Side-chain replacements in a minibinder against TsaE

The target is the tRNA threonylcarbamoyladenosine biosynthesis protein TsaE from Phycisphaerae: MKETTATITFESTSPDETRRLGRVLGSVAKPGDVFALIGTLGAGKTELVKGVASGLGVADEGGVNSPTFVLVNEYDGRLHVYHVDAYRLGGTTELKAIGFEEICQSGGLVVIEWADRVGSLIPSRALWTAIEVTGDRTRRMVLTGPFDDVKRIESALSISAE

The starting design is an 89-residue minibinder: SLEEKRKEIAKRLVEVVEKNPKLKERFEELLKEFGWSVEEFSEKVDFETLFKFFVELVAALSPNGRSSQIPSELHELFMFLASVIGEMQ

A model of the two together, with the target as the first chain:
């Protein structure tokens, strides 16, 4: 029996809890990982990325912002981070033009917001995080990806809950 | 066409949920919330709402923050939906 894909749900009661999930994701990230984020504008995608950067030890997480005119922001921590925002792009053709496929093979961590808009380019190894707004400050994060990655996240979430 | 692909995804989602009691139960709750029959779902659902159905169904598999395996058919359908959405760009 092949165990390839799993899911876990995280209920966030505040932006700080969204960042805590991000820190867990950053803490377990491996070279070549792809984190694919889905959610409406204002759902908390960039808050999650700030958490990821913090979990990787990026010194200035306050400078982590969704890229707008420069399609890829880069940060250095335990892993080199490529932060991509597919919103307002023309789609897969434009993402290919900036070398996204090569970026995914670079050995860093790729974090891509609005990943559903470019789903055909997202590697099958990606961890997908769907962020659903459930209230003014509350969110539901549905994480889906390789079984071992999801189990590592589950374990790390137990530790970080302190 | 995108319309044909949307309807194909909706049809396949119905087939997948019929095989899994937890998914079927949640799917029926979602249909009730929209006031839809299964037939109306296939005719009326847009890609955004279809994606919402997918997220809600996957969440139903792990309601208490515990990880759960996803039926391979549901994962394959998600990848198909993501691919089609990407083609819309």
């Amino acid at each position: 029996m092949k165990e390839t894909t799993a899911t876990i749900t995280f209920e966030s009661t505040s932006p700080d809890e969204t960042r805590r999930l991000g820190r867990v994701l950053g803490s377990v990230a491996k070279p070549g990982d792809v984190f694919a984020l889905i959610g409406t504008l204002g759902a908390g995608k960039t808050e999650l990325v700030k958490g990821v950067a913090s979990g990787l030890g990026v010194a200035d997480e306050g400078g982590v912002n969704s890229p707008t005119f420069v399609l890829v922001n880069e940060y250095d921590g335990r892993l080199h981070v490529y932060h991509v925002d597919a919103y307002r792009l023309g789609g897969t053709t434009e993402l290919k033009a900036i070398g996204f496929e090569e970026i995914c093979q670079s050995g860093g961590l790729v974090v891509i917001e609005w990943a559903d808009r470019v789903g055909s380019l997202i590697p099958s190894r990606a961890l997908w995080t769907a962020i659903e707004v459930t209230g003014d400050r509350t969110r539901r994060m549905v994480l889906t990806g390789p079984f071992d990655d999801v189990k590592r996240i589950e374990s790390a979430l137990s530790i970080s809950a302190e | 066409s995108l319309e044909e692909k949307r309807k194909e995804i909706a049809k396949r989602l119905v087939e997948v949920v019929e095989k899994n009691p937890k998914l079927k139960e949640r799917f029926e709750e979602l249909l009730k919330e929209f006031g839809w029959s299964v037939e109306e779902f296939s005719e009326k659902v847009d890609f955004e709402t279809l994606f919402k159905f997918f997220v809600e169904l996957v969440a139903a598999l792990s309601p208490n923050g515990r990880s759960s395996q996803i039926p391979s058919e549901l994962h394959e359908l998600f990848m198909f939906l993501a691919s089609v959405i990407g083609e819309m760009q």

The site centres on target strands that carry Thr5 to Thr9, Ile38, Trp128, Glu132, Arg140 and Val142. Helical stretches of the target add Asp116 to Ser120 and a patch running from Phe147 to Glu154. The binder meets this surface mainly with its fourth and fifth helices and the loop between them. All structures and outcomes here are computed predictions, untested by experiment.

Each variant is made from, and compared with, the best design so far, called the baseline. Replacements are always in the binder, and target residues are identified as such.

1. Does p.Gln69Glu, at a loop residue that rests against target Phe147, weaken the interaction? No, the predicted interaction is essentially unaffected, and the baseline stays. Glu69 keeps the contact with target Phe147 and adds target Thr4, while binder Ile85 loses target Asp116. Glutamate has nearly the shape of glutamine, which may be enough in this setting.

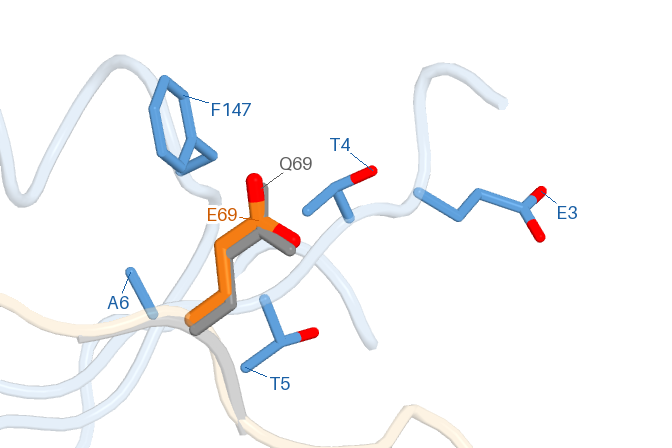
The p.Gln69Glu replacement, with the old side chain in gray, the new one in orange and target residues, including Thr4 and Phe147, in blue. These views use one predicted model apiece and draw its polar contacts as dashes; the description keeps to bonds found in a majority of the models.

2. Binder Glu56, in helix 4, forms a salt bridge with target Arg140 but lies near the like charge of target Glu132, and binder Ile85, in helix 5, touches target Asp116. Is complex formation favoured or disfavoured by p.Glu56Gln with p.Ile85Val? Neither, by prediction, so the pair is not kept. Gln56 hydrogen-bonds to target Glu132, and Val85 hardly reaches the target. Binder Lys52 loses its salt bridge to target Glu132, and binder Phe51 shifts from target Ile38 to target Asp116. Relief of repulsion may offset the lost attractions.

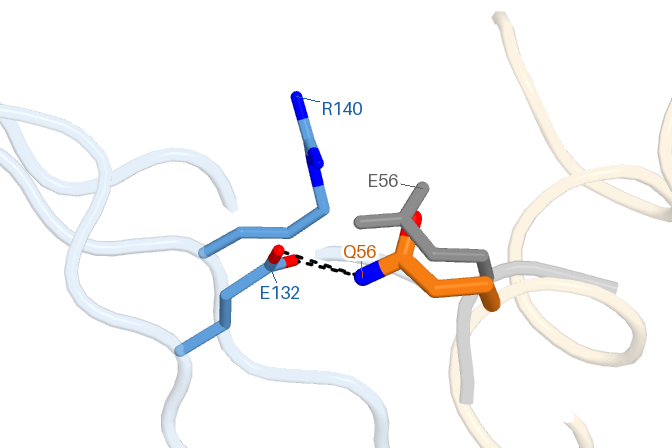
The p.Glu56Gln replacement beside target Glu132 and Arg140.

3. In the binder's loop, Ser67 touches target Ile8 and hydrogen-bonds to target Lys151 and Glu154, while Gln69 meets target Phe147. Do p.Ser67Ile and p.Gln69Ile make the binder stick better? Yes, predicted binding improves, and this variant becomes the baseline. Ile67 nestles among target Ala6, Phe147, Val150, Lys151 and Glu154, keeping the backbone hydrogen bond to the last. Ile69 lies against target Thr4 and Phe147. Covering this largely nonpolar patch probably outweighs the lost side-chain hydrogen bonds, though neither replacement can take the credit alone.

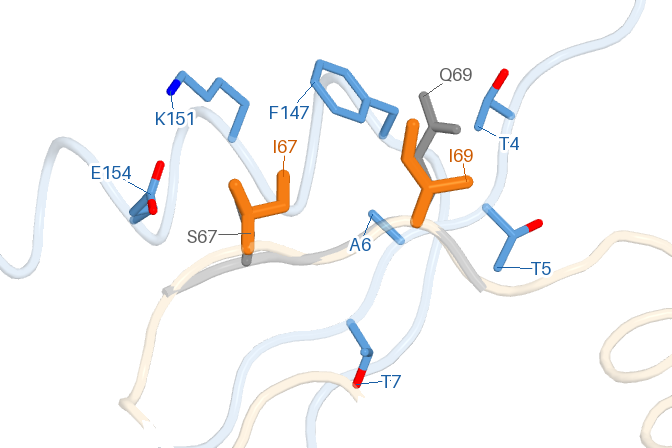
The p.Ser67Ile and p.Gln69Ile replacements with target Thr4, Ala6, Phe147, Lys151 and Glu154.

4. Binder Ile69 now touches target Thr4 and Phe147, and binder Gly86, in helix 5, only grazes target Thr92 and Asp116 to Ser120. Up, down or flat: binding after p.Ile69Glu with p.Gly86Ala? Far down, by prediction, and the pair is dropped. The binder cannot be placed reliably, so there are no new contacts to read. The charge at 69, the added methyl at 86 or both could be responsible.

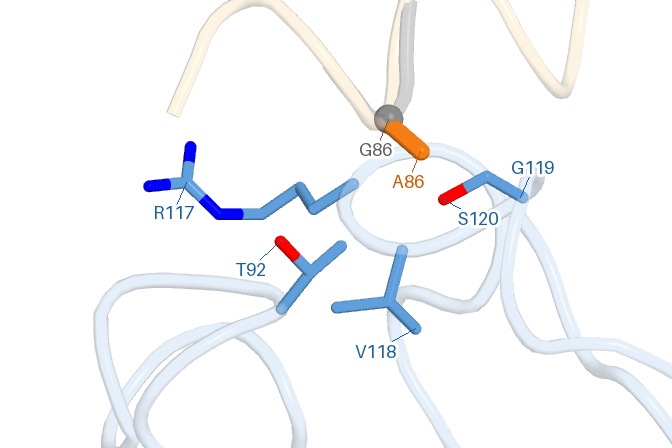
The p.Gly86Ala replacement, laid onto the earlier design's pose, near target Thr92 and Arg117 to Ser120.

5. Binder Arg66, in the loop, has only marginal contact with target Thr7, Ile8 and Glu154, as does binder Ala82, in helix 5, with target Gly119, Ser120 and Trp128. What do p.Arg66Tyr and p.Ala82His do to affinity? They greatly reduce predicted affinity and are discarded. Tyr66 stays peripheral. His82 reaches target Trp128, but binder Phe78 loses that ring and binder Phe51 loses target Asp116. The rigid histidine may disturb its neighbours, although an effect of Tyr66 cannot be excluded.

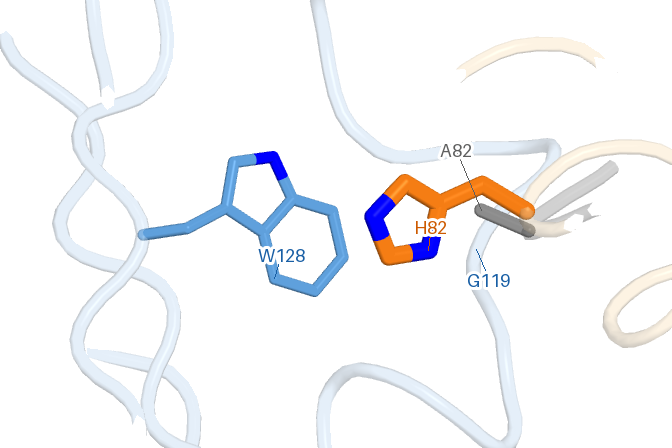
The p.Ala82His replacement beside target Gly119 and Trp128.

6. Does p.Ile67Lys, at the loop residue lodged among target Ala6, Phe147, Val150, Lys151 and Glu154, weaken the interaction? Yes, the predicted interaction is much weaker, so Ile67 stays. No dependable bound arrangement emerges. Lysine might seem a partner for target Glu154, but it would probably bring a charge onto nonpolar surface and close to target Lys151.

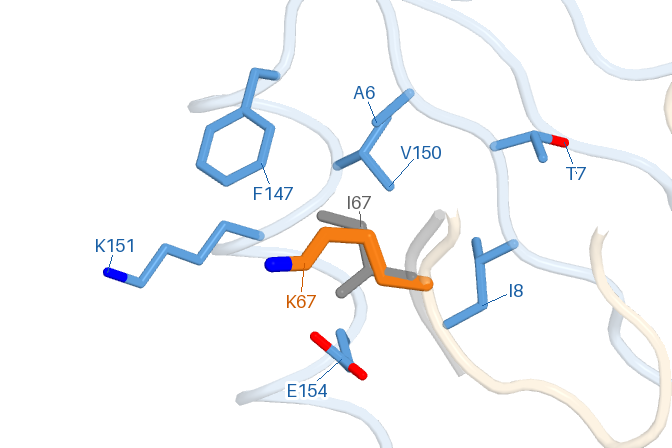
The p.Ile67Lys replacement with target Ala6, Phe147, Val150, Lys151 and Glu154.

7. In helix 4 of the binder, Glu56 pairs with target Arg140 and Ala59 sits against target Val142. Is complex formation favoured or disfavoured by p.Glu56Trp with p.Ala59Leu? Strongly disfavoured in the prediction, and neither is kept. The binder's position becomes uncertain. Two larger side chains may crowd the helix off the target strands, and tryptophan cannot form the salt bridge, but these effects are not separated.

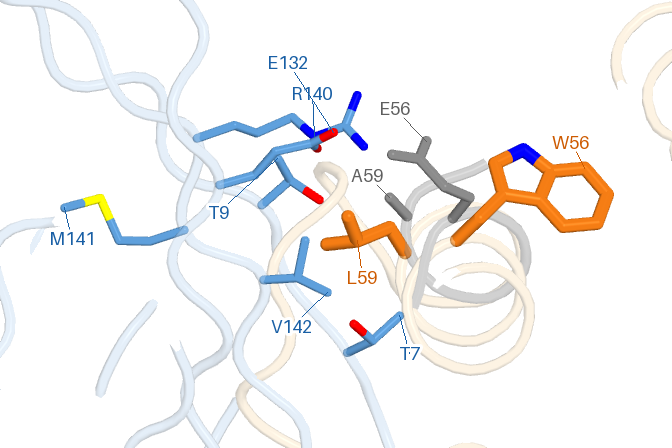
The p.Glu56Trp and p.Ala59Leu replacements, laid onto the earlier design's pose, near target Glu132, Arg140 and Val142.

8. Binder Gly86 skims the target surface around Val118. Does p.Gly86Ala alone make the binder stick better? No, predicted binding stays roughly where it was, and the baseline keeps glycine. Ala86 makes contact with target Val118, while binder His75 loses a hydrogen bond to target Thr5. There seems to be room for a methyl group, which points to p.Ile69Glu as the source of the loss in variant 4.

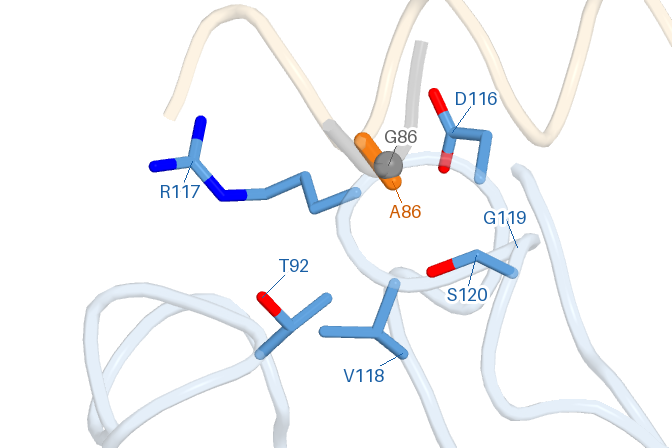
The p.Gly86Ala replacement with target Thr92 and Asp116 to Ser120.

9. The binder's terminal Gln89 touches target Gly91 and hydrogen-bonds to target Arg117. Up, down or flat: binding after p.Gln89Arg? Flat, as computed, so the baseline holds. Arg89 turns to target Gly90 and hydrogen-bonds to its backbone. Elsewhere, binder Ser62 gains a hydrogen bond to target Thr9 and binder His75 loses its bond to target Thr5. These look like even trades among polar contacts.

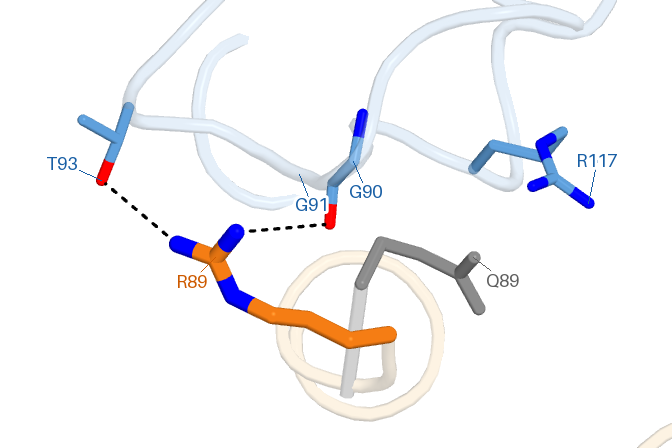
The p.Gln89Arg replacement near target Gly90, Gly91 and Arg117.

10. Binder Ala59 touches target Val142, and binder Gln89 meets target Gly91 and Arg117. What do p.Ala59Ser and p.Gln89Tyr do to affinity? They leave predicted affinity about the same and are not adopted. Ser59 only brushes target Thr9, Arg140 and Val142, and Tyr89 lies against target Arg117 without the hydrogen bond. Position 59 apparently accepts another small residue, and the chain end seems undemanding.

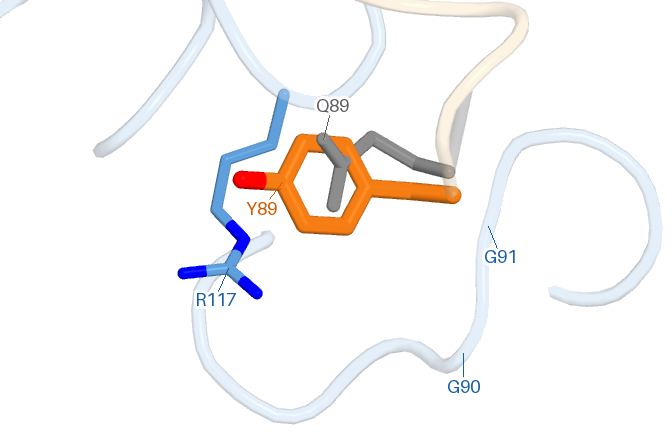
The p.Gln89Tyr replacement near target Gly90, Gly91 and Arg117.

11. Does p.Ile69Glu alone, at the residue covering target Thr4 and Phe147, weaken the interaction? Yes, the predicted interaction weakens greatly, and Ile69 is retained. The complex has no trustworthy geometry, and this replacement suffices to account for variant 4. Yet glutamate is harmless in variant 1, where it replaces glutamine and position 67 is serine. Its cost seems to depend on context, perhaps because the loop with Ile67 relies on nonpolar contact around target Phe147.

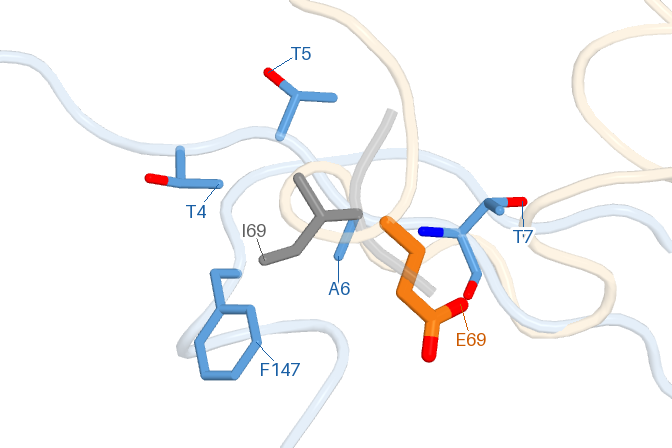
The p.Ile69Glu replacement, laid onto the earlier design's pose, with target Thr4 to Thr7 and Phe147.

12. In the binder's loop, Ser62 touches target Thr7 and Ile8 and has a backbone hydrogen bond with target Thr9. Binder Ile70 pairs backbone to backbone with target Thr5 and lies across target Thr5 to Thr7 and Thr144. Is complex formation favoured or disfavoured by p.Ser62Ala with p.Ile70Ala? Strongly disfavoured, as modelled, and both are dropped. Ala62 preserves the serine's contacts, whereas Ala70 keeps only the backbone bond. New hydrogen bonds from binder Asn64 and Gly65 to target Glu11 and Thr9, respectively, do not compensate. Lost isoleucine packing is the likelier cause, though it is not isolated here.

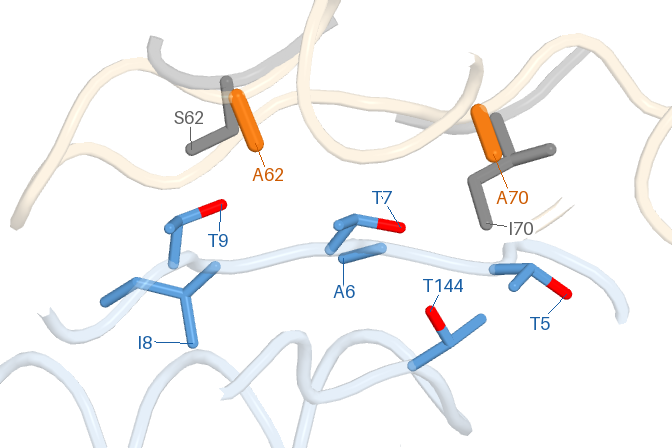
The p.Ser62Ala and p.Ile70Ala replacements with target Thr5 to Thr9 and Thr144.

13. Binder Gly65, also in the loop, lies just within reach of target Ile8 and Thr9, while binder Ile70 covers target Thr5 to Thr7 and Thr144. Do p.Gly65Val and p.Ile70Tyr make the binder stick better? No, predicted binding is far worse, and the baseline stands. The binder has no reliable placement. Tyrosine may be too bulky for the isoleucine's seat, or valine may forbid a loop shape that glycine allows.

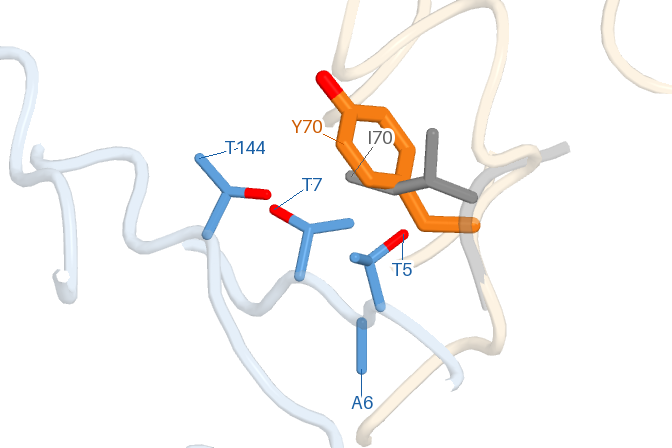
The p.Ile70Tyr replacement with target Thr5 to Thr7 and Thr144.

14. Binder Ser68 joins the loop to target Thr7 through a hydrogen bond between backbones. Up, down or flat: binding after p.Ser68Trp? Sharply down in the prediction, so serine stays. Trp68 keeps that bond, and binder Gly65 even gains a backbone bond to target Thr9. The contacts do not explain the loss.

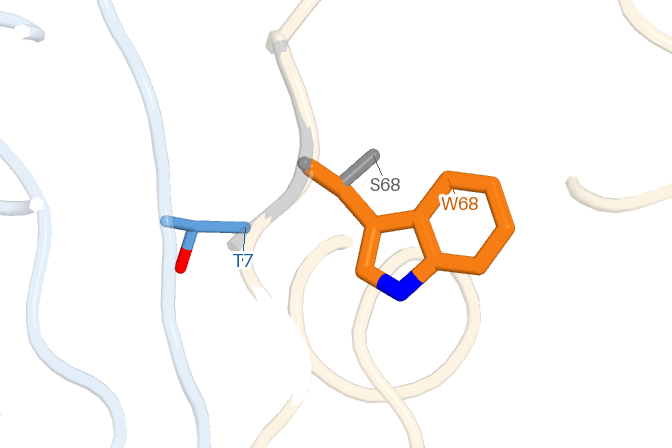
The p.Ser68Trp replacement beside target Thr7.

15. Binder Ala82 scarcely reaches target Gly119, Ser120 and Trp128. What does p.Ala82Met do to affinity? It raises predicted affinity, and this variant becomes the baseline. Met82 presses against target Asp116 and Trp128, and binder Ile85 regains target Asp116 as binder Phe51 leaves it. A flexible, nonpolar side chain probably fills space that alanine leaves open. Unlike in the His82 variant, binder Phe78 keeps its contact with target Trp128.

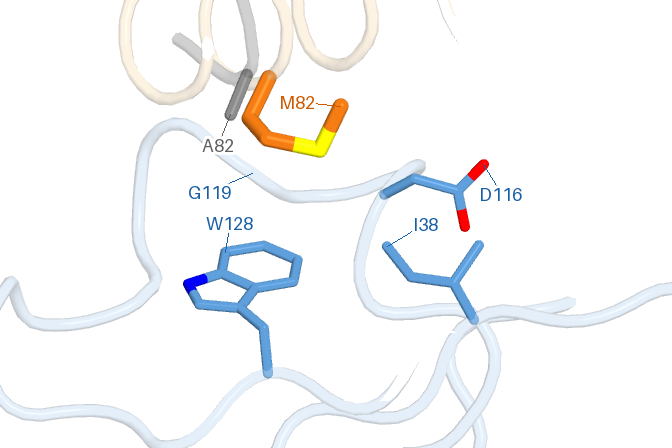
The p.Ala82Met replacement with target Ile38, Asp116, Gly119 and Trp128.

16. Does p.Ile70Thr, at the residue spanning target Thr5 to Thr7 and Thr144, weaken the interaction? Yes, the modelled interaction is far weaker, and Ile70 stays. No bound position can be assigned with confidence. Threonine is branched like isoleucine but smaller and polar, so branching alone seems insufficient. Together with the alanine and tyrosine variants, this suggests a need for nonpolar bulk of a particular size.

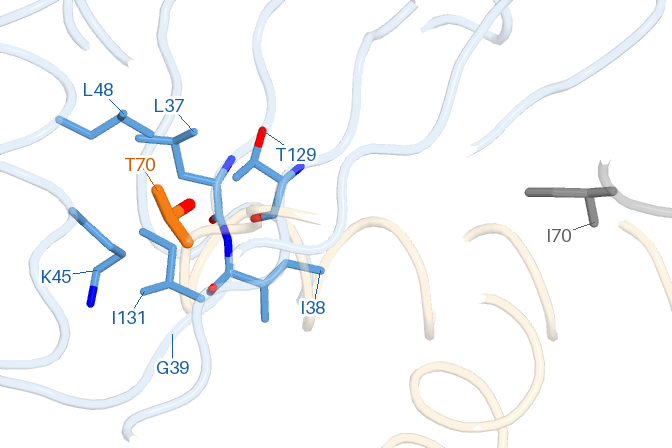
The p.Ile70Thr replacement, laid onto the earlier design's pose, with target residues including Leu37, Ile38, Thr129 and Ile131.

17. Binder Val55, in helix 4, rests on target Ala130 and Val142. Is complex formation favoured or disfavoured by p.Val55Asp? Heavily disfavoured, by prediction, and valine is kept. Asp55 forms a salt bridge with target Arg140 but sits near the negative target Glu132 and gives up the nonpolar contacts. Binder Ala59 and Ser62 gain contacts to no avail. Repulsion and the cost of taking a carboxylate out of water probably exceed what the salt bridge returns.

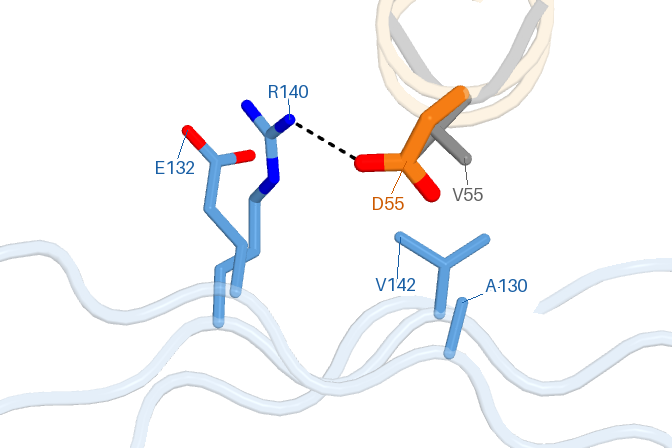
The p.Val55Asp replacement with target Ala130, Glu132, Arg140 and Val142.

18. Binder Val58, a turn further along helix 4, touches target Thr7 and Val142. Does p.Val58Leu make the binder stick better? Yes, predicted binding improves, and the replacement joins the baseline. Leu58 itself has only light contact with target Thr7, Val142 and Thr144, but binder Leu61 and Ser62 now settle against target Thr7. The benefit may be indirect, through a change in how the helix end sits.

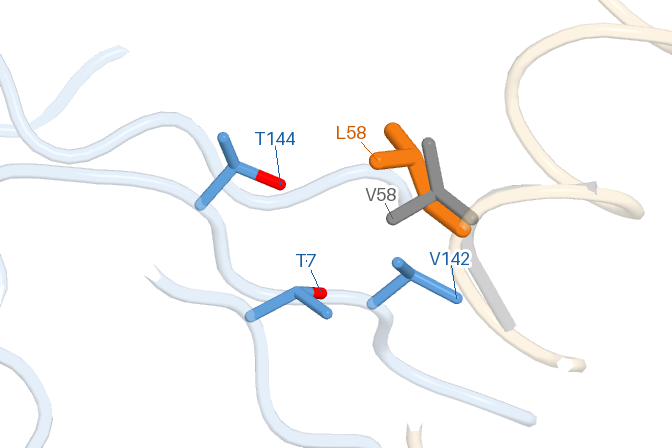
The p.Val58Leu replacement with target Thr7, Val142 and Thr144.

The best design overall is variant 18, which carries p.Val58Leu, p.Ser67Ile, p.Gln69Ile and p.Ala82Met. It is predicted to bind far better than the starting design, and its interface is modelled with confidence.

Its sequence is: SLEEKRKEIAKRLVEVVEKNPKLKERFEELLKEFGWSVEEFSEKVDFETLFKFFVELLAALSPNGRISIIPSELHELFMFLMSVIGEMQ

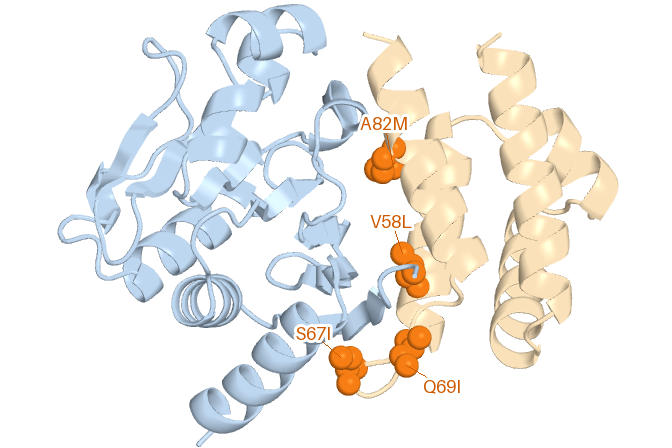
The whole final complex, with the target in pale blue, the binder in pale orange and the side chains that differ from the start as orange spheres.

Against this target, the predictions favour a binder loop that pairs its backbone with target Thr5 and Thr7, through positions 70 and 68, and surrounds that pairing with aliphatic side chains. Isoleucines at 67 and 69 cover the patch around target Phe147, and another at 70 lies across the strands to target Thr144. On the binder's helices, they favour valine at 55 against target Ala130 and Val142, leucine at 58, and methionine at 82 joining binder Phe78 on target Trp128. Small residues are tolerated at 59 and 86, position 89 accepts varied side chains, and the salt bridge from position 56 appears exchangeable for a hydrogen bond.

The predictions disfavour aspartate at 55 and lysine at 67, even with an opposite charge nearby, and glutamate at 69 once the loop carries its isoleucines. They also argue against tryptophan at 68 and against a smaller or polar residue at 70. Tyrosine at 70, valine at 65, bulky residues at 56 and 59, tyrosine at 66 and histidine at 82 deserve caution too, though each fares badly only as part of a pair and is not tested alone.